Mutating a minibinder against a TIGR03067 domain-containing protein

The target, a TIGR03067 domain-containing protein from Spirochaetia, possibly one domain of it: MGGGPQSDQETPLVPVPESLEERYLGHWSQGEDSECSISLIIERNDAGELTFRLSGARTAVSGHANATEQWIYLDEVASANFDASAGVLVFRNQGGPDNEPAISECDEKVIVLVPGKR

The starting binder, 91 residues long: NHGKPITFEELREALKKLGRTEEAVDKDGNTYIFERASWRDSDGNKMMLLYITINFVDGEEEYLLVVYKPSASLEEVVRMALRKIREAFAR

The predicted pose of the binder on its target:
Amino acid sequence: MGGGPQSDQETPLVPVPESLEERYLGHWSQGEDSECSISLIIERNDAGELTFRLSGARTAVSGHANATEQWIYLDEVASANFDASAGVLVFRNQGGPDNEPAISECDEKVIVLVPGKR
Amino acid sequence: NHGKPITFEELREALKKLGRTEEAVDKDGNTYIFERASWRDSDGNKMMLLYITINFVDGEEEYLLVVYKPSASLEEVVRMALRKIREAFAR
Repeated sequence: MGGGPQSDQETPLVPVPESLEERYLGHWSQGEDSECSISLIIERNDAGELTFRLSGARTAVSGHANATEQWIYLDEVASANFDASAGVLVFRNQGGPDNEPAISECDEKVIVLVPGKR
Repeated sequence: NHGKPITFEELREALKKLGRTEEAVDKDGNTYIFERASWRDSDGNKMMLLYITINFVDGEEEYLLVVYKPSASLEEVVRMALRKIREAFAR
């Protein structure tokens, strides 16, 4: 189920630096010391909109993503902070309704996600 | 508008006790949540993350990332964290 309105300001032919969103594209997975199994896939749909698929052991949710230089917001489900120096996403597992974890089977609040295979 | 940040000594004590998570409160009532994580970079080197959430008394939140090597001393990590905390208060 795709997200809501994309950042439509784009349809203008004005060049937009793709590096802002490009840093988030791909497959991200939890680092070694996390006890949680978390996968986050960021990709563009056919309309060019940034989308996500977030998966845990029992949880799967997808939607629209909105990127800034330092943050990617996964609808109202979760957010992650990009650390350019280390090339990682610091995933925040809180952000669901009523402060519930986005991946409810995971008790960790902050999980480092590293880039996966291309 | 946020008052004074946590002191060096208060931060050092919190980070000395830090396992996976730790909390502290400064004299003005701002709260700090410290969380530690680790990973290996593409070369296989272990890296550490200190994630700091500041809940200001006025309801604002600030999130800070301190990336460091496992060989860093406690004092080095305290200095790195305090610098970022002070920058957050200066905004």

The site is largely a sheet surface, with a hydrophobic patch formed by target V88, V90, V110, V112 and V114. The binder covers it with W39 and E35 from strand 2, L49 and Y51 from strand 3, and L65 from strand 4. At the edges, binder Y63 meets target W71 and R92, binder V67 rests on target A86, and binder S38 and R40 engage target D33 and E32. All structures and effects here come from computational prediction, and real binding may differ.

1. Y51L/Y63W changes two binder tyrosines. Y51 lies against target V90 and V110, while Y63 touches target W71 and R92 and hydrogen-bonds to the arginine. Predicted binding is much weaker, with no reliable placement of the binder. Leucine may reach too little of the patch, or tryptophan may fit poorly where the tyrosine sat, but the pair cannot be separated.

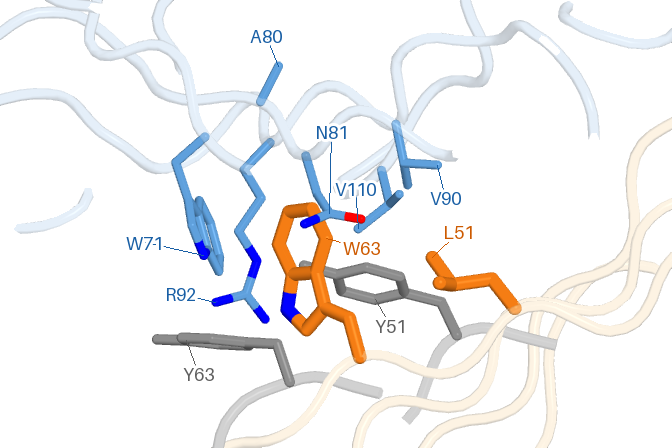
Y51L/Y63W near target W71, V90, R92 and V110, with old side chains in gray, new ones in orange and target residues in blue. These views use one predicted model apiece and draw its polar contacts as dashes; a bond that most other predictions lack is treated as absent in the text.

2. L65H replaces a strand 4 leucine that touches target V90. Predicted binding is stronger, and this mutant becomes the working design. Histidine keeps the V90 contact and adds hydrogen bonds to target N81 and D83. It probably suits this spot because the hydrophobic patch gives way to polar residues here.

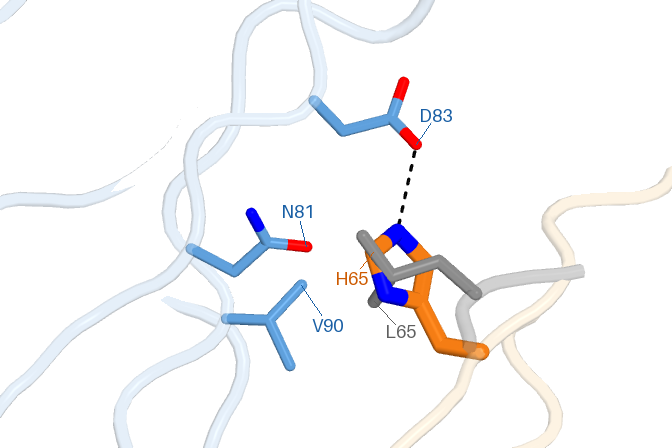
L65H with target N81, D83 and V90.

3. L49N/Y63E alters the leucine over target V90 and V112 and the tyrosine bonded to target R92. The mutant is predicted to bind much more weakly and finds no dependable pose. Glutamate could in principle pair with the arginine, but it lacks the ring, and asparagine puts a polar amide against valines. Either could be responsible.

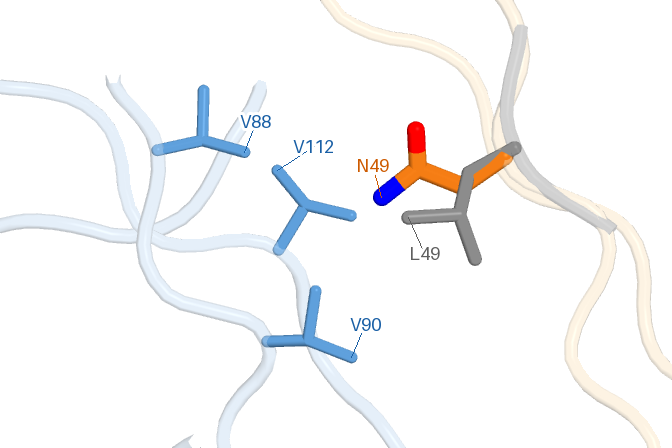
L49N laid onto the earlier design's pose, with target V88, V90 and V112.

4. L49A trims that same leucine, the contact with target V90 and V112, to a methyl group. Again predicted binding is far weaker, and the binder cannot be placed with confidence. This mutation stands alone, so L49 itself matters, most likely because it fills space at the center of the patch.

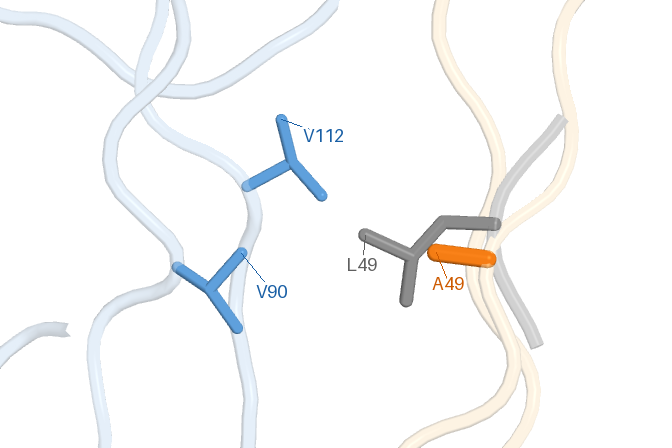
L49A with target V90 and V112.

5. W39Y/L49M changes the tryptophan spanning target A86, V88, V112 and V114, along with the leucine on target V90 and V112. The result is weaker predicted binding. Methionine retains both of its valines, and tyrosine retains its three but loses A86. That lost contact, the added hydroxyl or methionine's flexibility could each carry a cost.

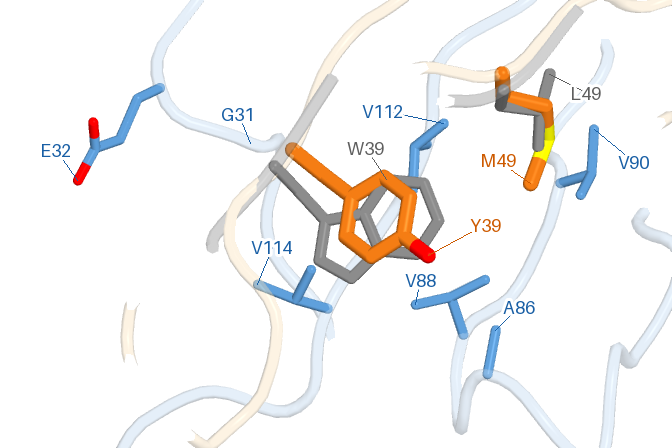
W39Y/L49M among target A86, V88, V90, V112 and V114.

6. W39F/T53I again swaps the tryptophan on target A86, V88, V112 and V114, now with a strand 3 threonine that has no consistent target contact. Predicted binding is stronger, and both mutations join the working design. F39 keeps all but V114, and I53 grazes target K109. Binder I33 and E35 also gain contact with K109, E35 hydrogen-bonding to its backbone. A wholly nonpolar ring plausibly suits the valines, though the gain could equally come from the K109 edge.

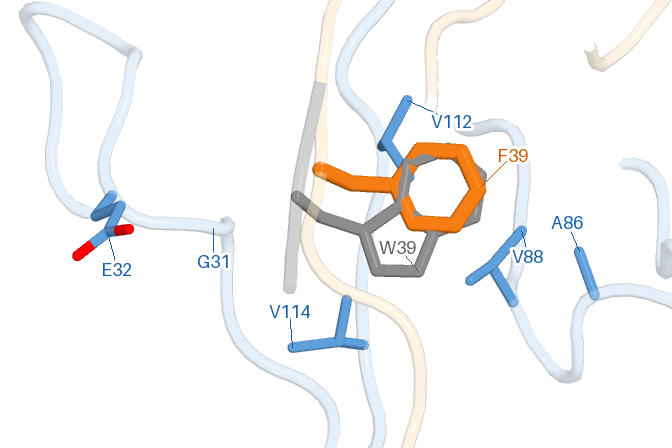
W39F with target A86, V88, V112 and V114.

7. R40K/H65P replaces the arginine paired with target E32 and the histidine that bonds to target N81 and D83 and touches V90. Predicted binding weakens. Lysine preserves the salt bridge, but proline touches only D83 and the binder shifts. Binder Y51 gains a hydrogen bond to target N81, while binder E35 loses its bonds to the target backbone at K109 and V110. Those losses may outweigh the gain, but neither mutation is isolated.

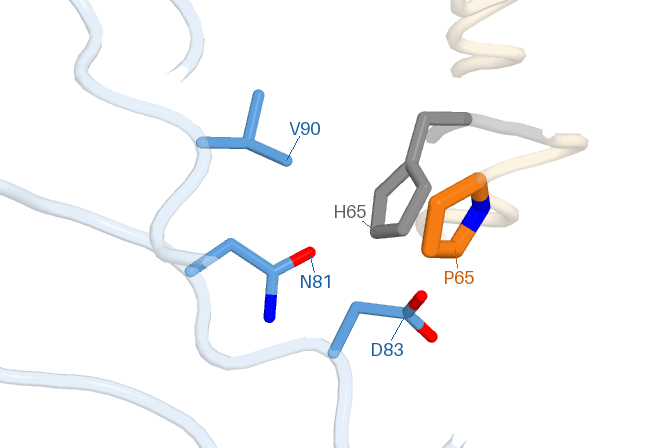
H65P with target N81, D83 and V90.

8. A37Y/M80R enlarges a strand 2 alanine that just brushes target V112 and changes a helix 2 methionine with no steady target contact. Binding is predicted to be much weaker. Y37 reaches target V110, R80 finds no lasting partner, and the binder moves, giving up contacts with target K109. The ring may force that move, or the new charge may disturb the binder's own packing.

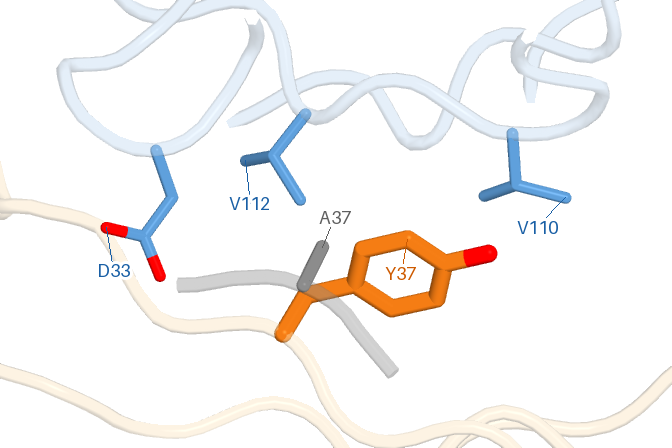
A37Y with target D33, V110 and V112.

9. L49T/Y63H changes the leucine on target V90 and V112 and the tyrosine on target W71 and R92. No trustworthy pose emerges, and predicted binding is far weaker. Threonine is smaller and more polar than leucine, so the alanine result suggests an explanation, although the shorter ring at binder position 63 may contribute.

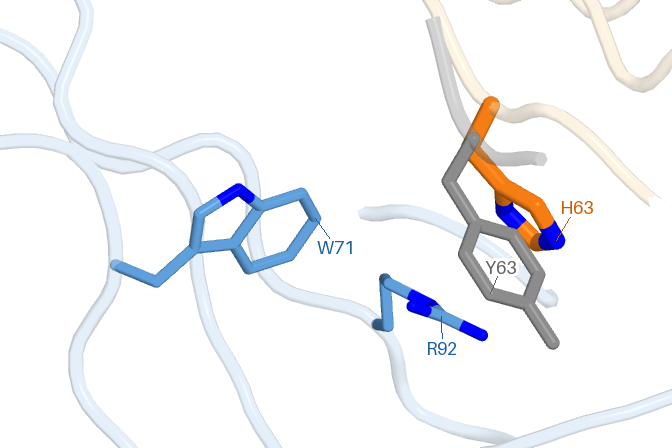
Y63H with target W71 and R92.

10. A37Y/H65P combines mutations at the alanine near target V112 and the histidine on target N81, D83 and V90. Predicted binding is stronger, and the working design takes on both. In a shifted pose, Y37 lies against target V110 and P65 touches all three of the histidine's partners. Contacts with target K109 are lost, but binder S42 hydrogen-bonds to the backbone of target P115, binder Y51 bonds to target N81, and binder K84 forms a salt bridge with target D83. Both mutations appeared earlier in mutants predicted to be weaker. They may favor this pose together, or their earlier companions may have been the problem.

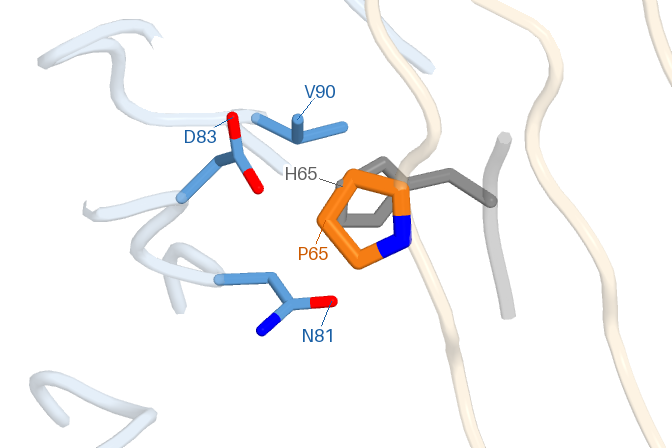
H65P beside target N81, D83 and V90.

11. Y37S/K84R removes the ring on target V110 and replaces the helix 2 lysine paired with target D83. Predicted binding becomes much weaker. Neither new residue holds a target contact, even though arginine keeps the charge. As the binder shifts, its F39, S42 and L49 lose target V114, P115 and V112, respectively. The ring, the lysine or both probably help hold the working pose.

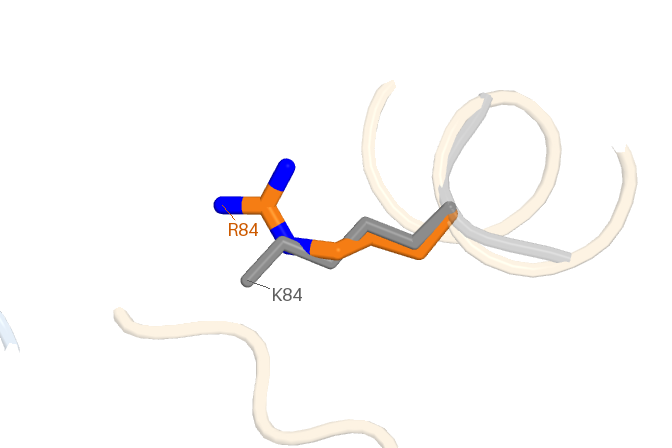
K84R, with the old binder laid onto the new pose and no target residue close enough to be drawn.

12. Y37E alone replaces the tyrosine resting on target V110. This mutant is expected to bind far more weakly. Glutamate only skims V110, and a regained hydrogen bond from binder Y63 to target R92 does not compensate. A carboxylate is a poor partner for valine, and this result and the serine mutant both suggest that the working pose relies on the ring.

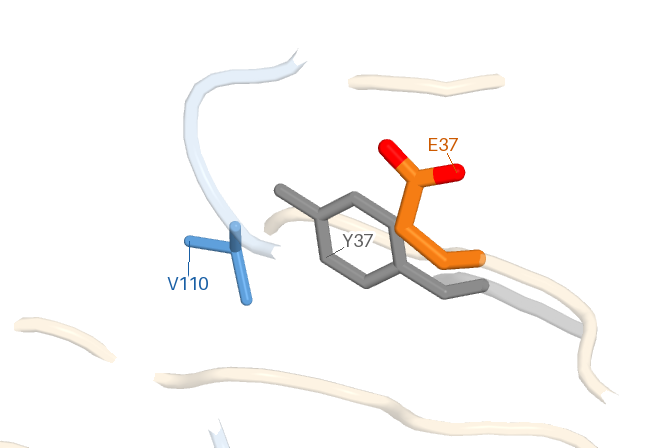
Y37E with target V110.

13. E35D/P65V shortens a glutamate in light contact with target V110 and replaces the proline on target N81, D83 and V90. Much weaker binding is predicted. D35 forms a salt bridge with target K109, and V65 keeps N81 and V90 but loses D83. The binder shifts, and its F39, S42 and L49 again lose target V114, P115 and V112. The new salt bridge may draw it out of place, or valine may seat the strand differently.

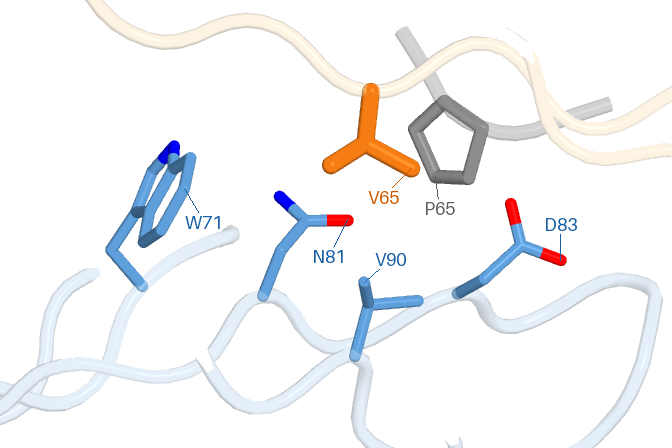
P65V with target W71, N81, D83 and V90.

14. L64H/P65F changes neighbors in strand 4, a leucine that grazes target N81 and the proline against target N81, D83 and V90. Predicted binding is far weaker, and the pose is uncertain. Phenylalanine may be too bulky for this spot, or histidine may unsettle the binder's fold.

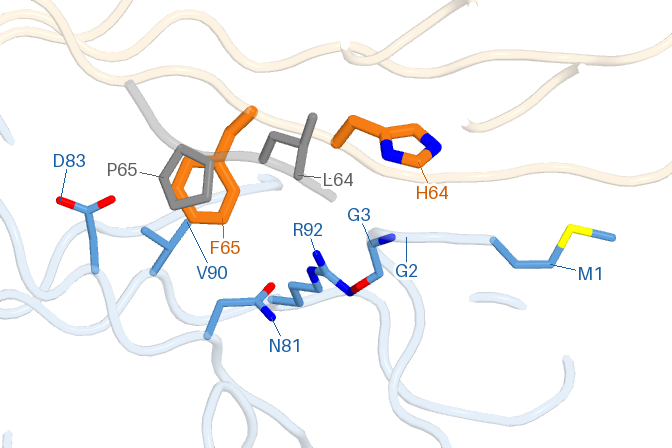
L64H/P65F near target N81, D83, V90 and R92.

15. R40K/L49I makes conservative swaps at the arginine, now only brushing target G31, E32 and V114, and the leucine on target V90 and V112. The prediction is much weaker binding, without a credible pose. Isoleucine branches closer to the backbone and may fit the valines poorly. However, R40K was also in an earlier mutant predicted to be weaker, so it cannot be cleared.

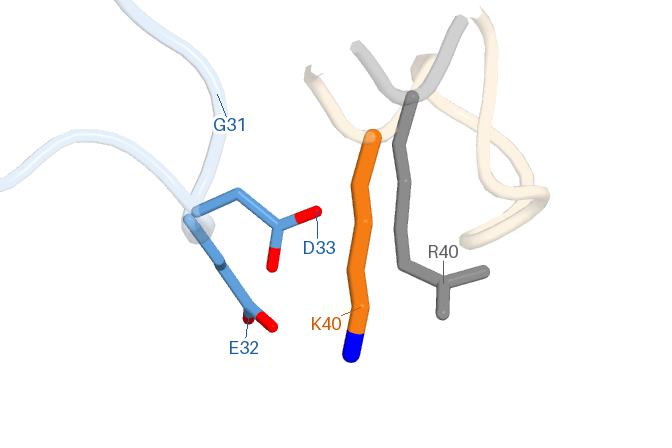
R40K with target G31, E32 and D33.

16. E35Q/R40M neutralizes two strand 2 residues, the glutamate at the edge of target V110 and the arginine near target G31, E32 and V114. Predicted binding is much weaker. Q35 makes no steady contact, and M40 lies against E32. The binder shifts and gains a hydrogen bond from its S38 to target D33, but loses those to target P115 and N81, along with F39's contact with target V114. The light original contacts do not explain so large an effect.

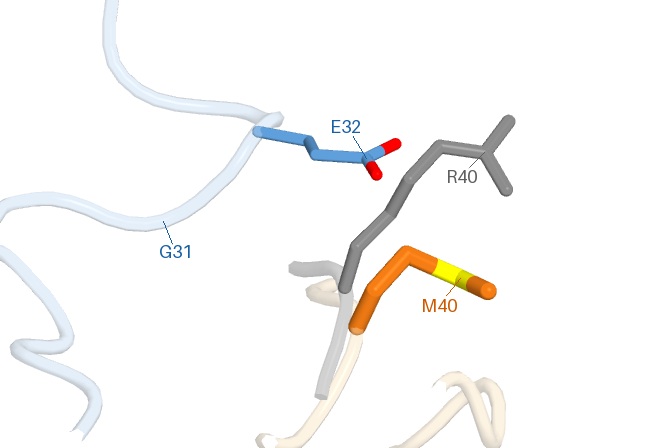
R40M with target G31 and E32.

The best design is mutant 10, which carries A37Y/W39F/T53I/L65P relative to the start and has much stronger predicted binding, with a confidently modelled interface: NHGKPITFEELREALKKLGRTEEAVDKDGNTYIFERYSFRDSDGNKMMLLYIIINFVDGEEEYLPVVYKPSASLEEVVRMALRKIREAFAR

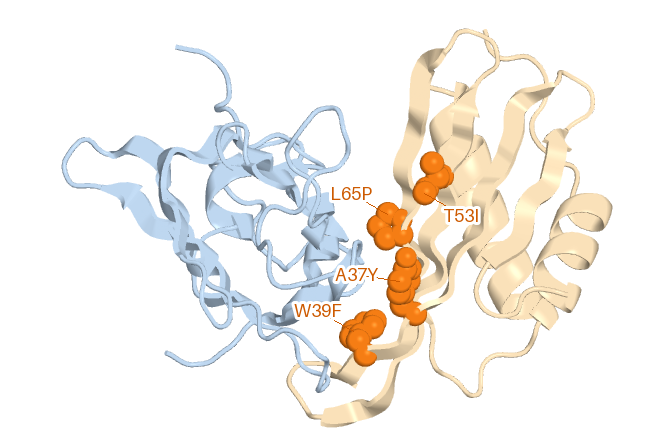
The whole final complex, with the target in pale blue, the binder in pale orange and side chains that differ from the start as orange spheres.

The predictions favor a binder that covers this target's valines with well-fitted hydrophobic side chains. Leucine at binder position 49 sits on target V90 and V112, phenylalanine at 39 on V88, V112 and V114, and tyrosine at 37 on V110. Binder Y51 covers target V90 and V110 while bonding to N81, and binder Y63 lies against target W71 and R92, although neither tyrosine was mutated alone. At binder position 65, histidine is favored over leucine, and proline is favored when accompanied by Y37. Around the rim, binder V67 touches target A86, binder S42 bonds to the backbone of target P115, and binder K84 pairs with target D83.

The clearest things to avoid are shrinking binder L49 and putting an acidic residue in place of Y37. Every mutant that changes binder L49, Y63 or R40 has weaker predicted binding, even with conservative swaps, though most carry a second mutation. A new salt bridge or hydrogen bond at the edge is not favored when it comes with lost coverage of the valines.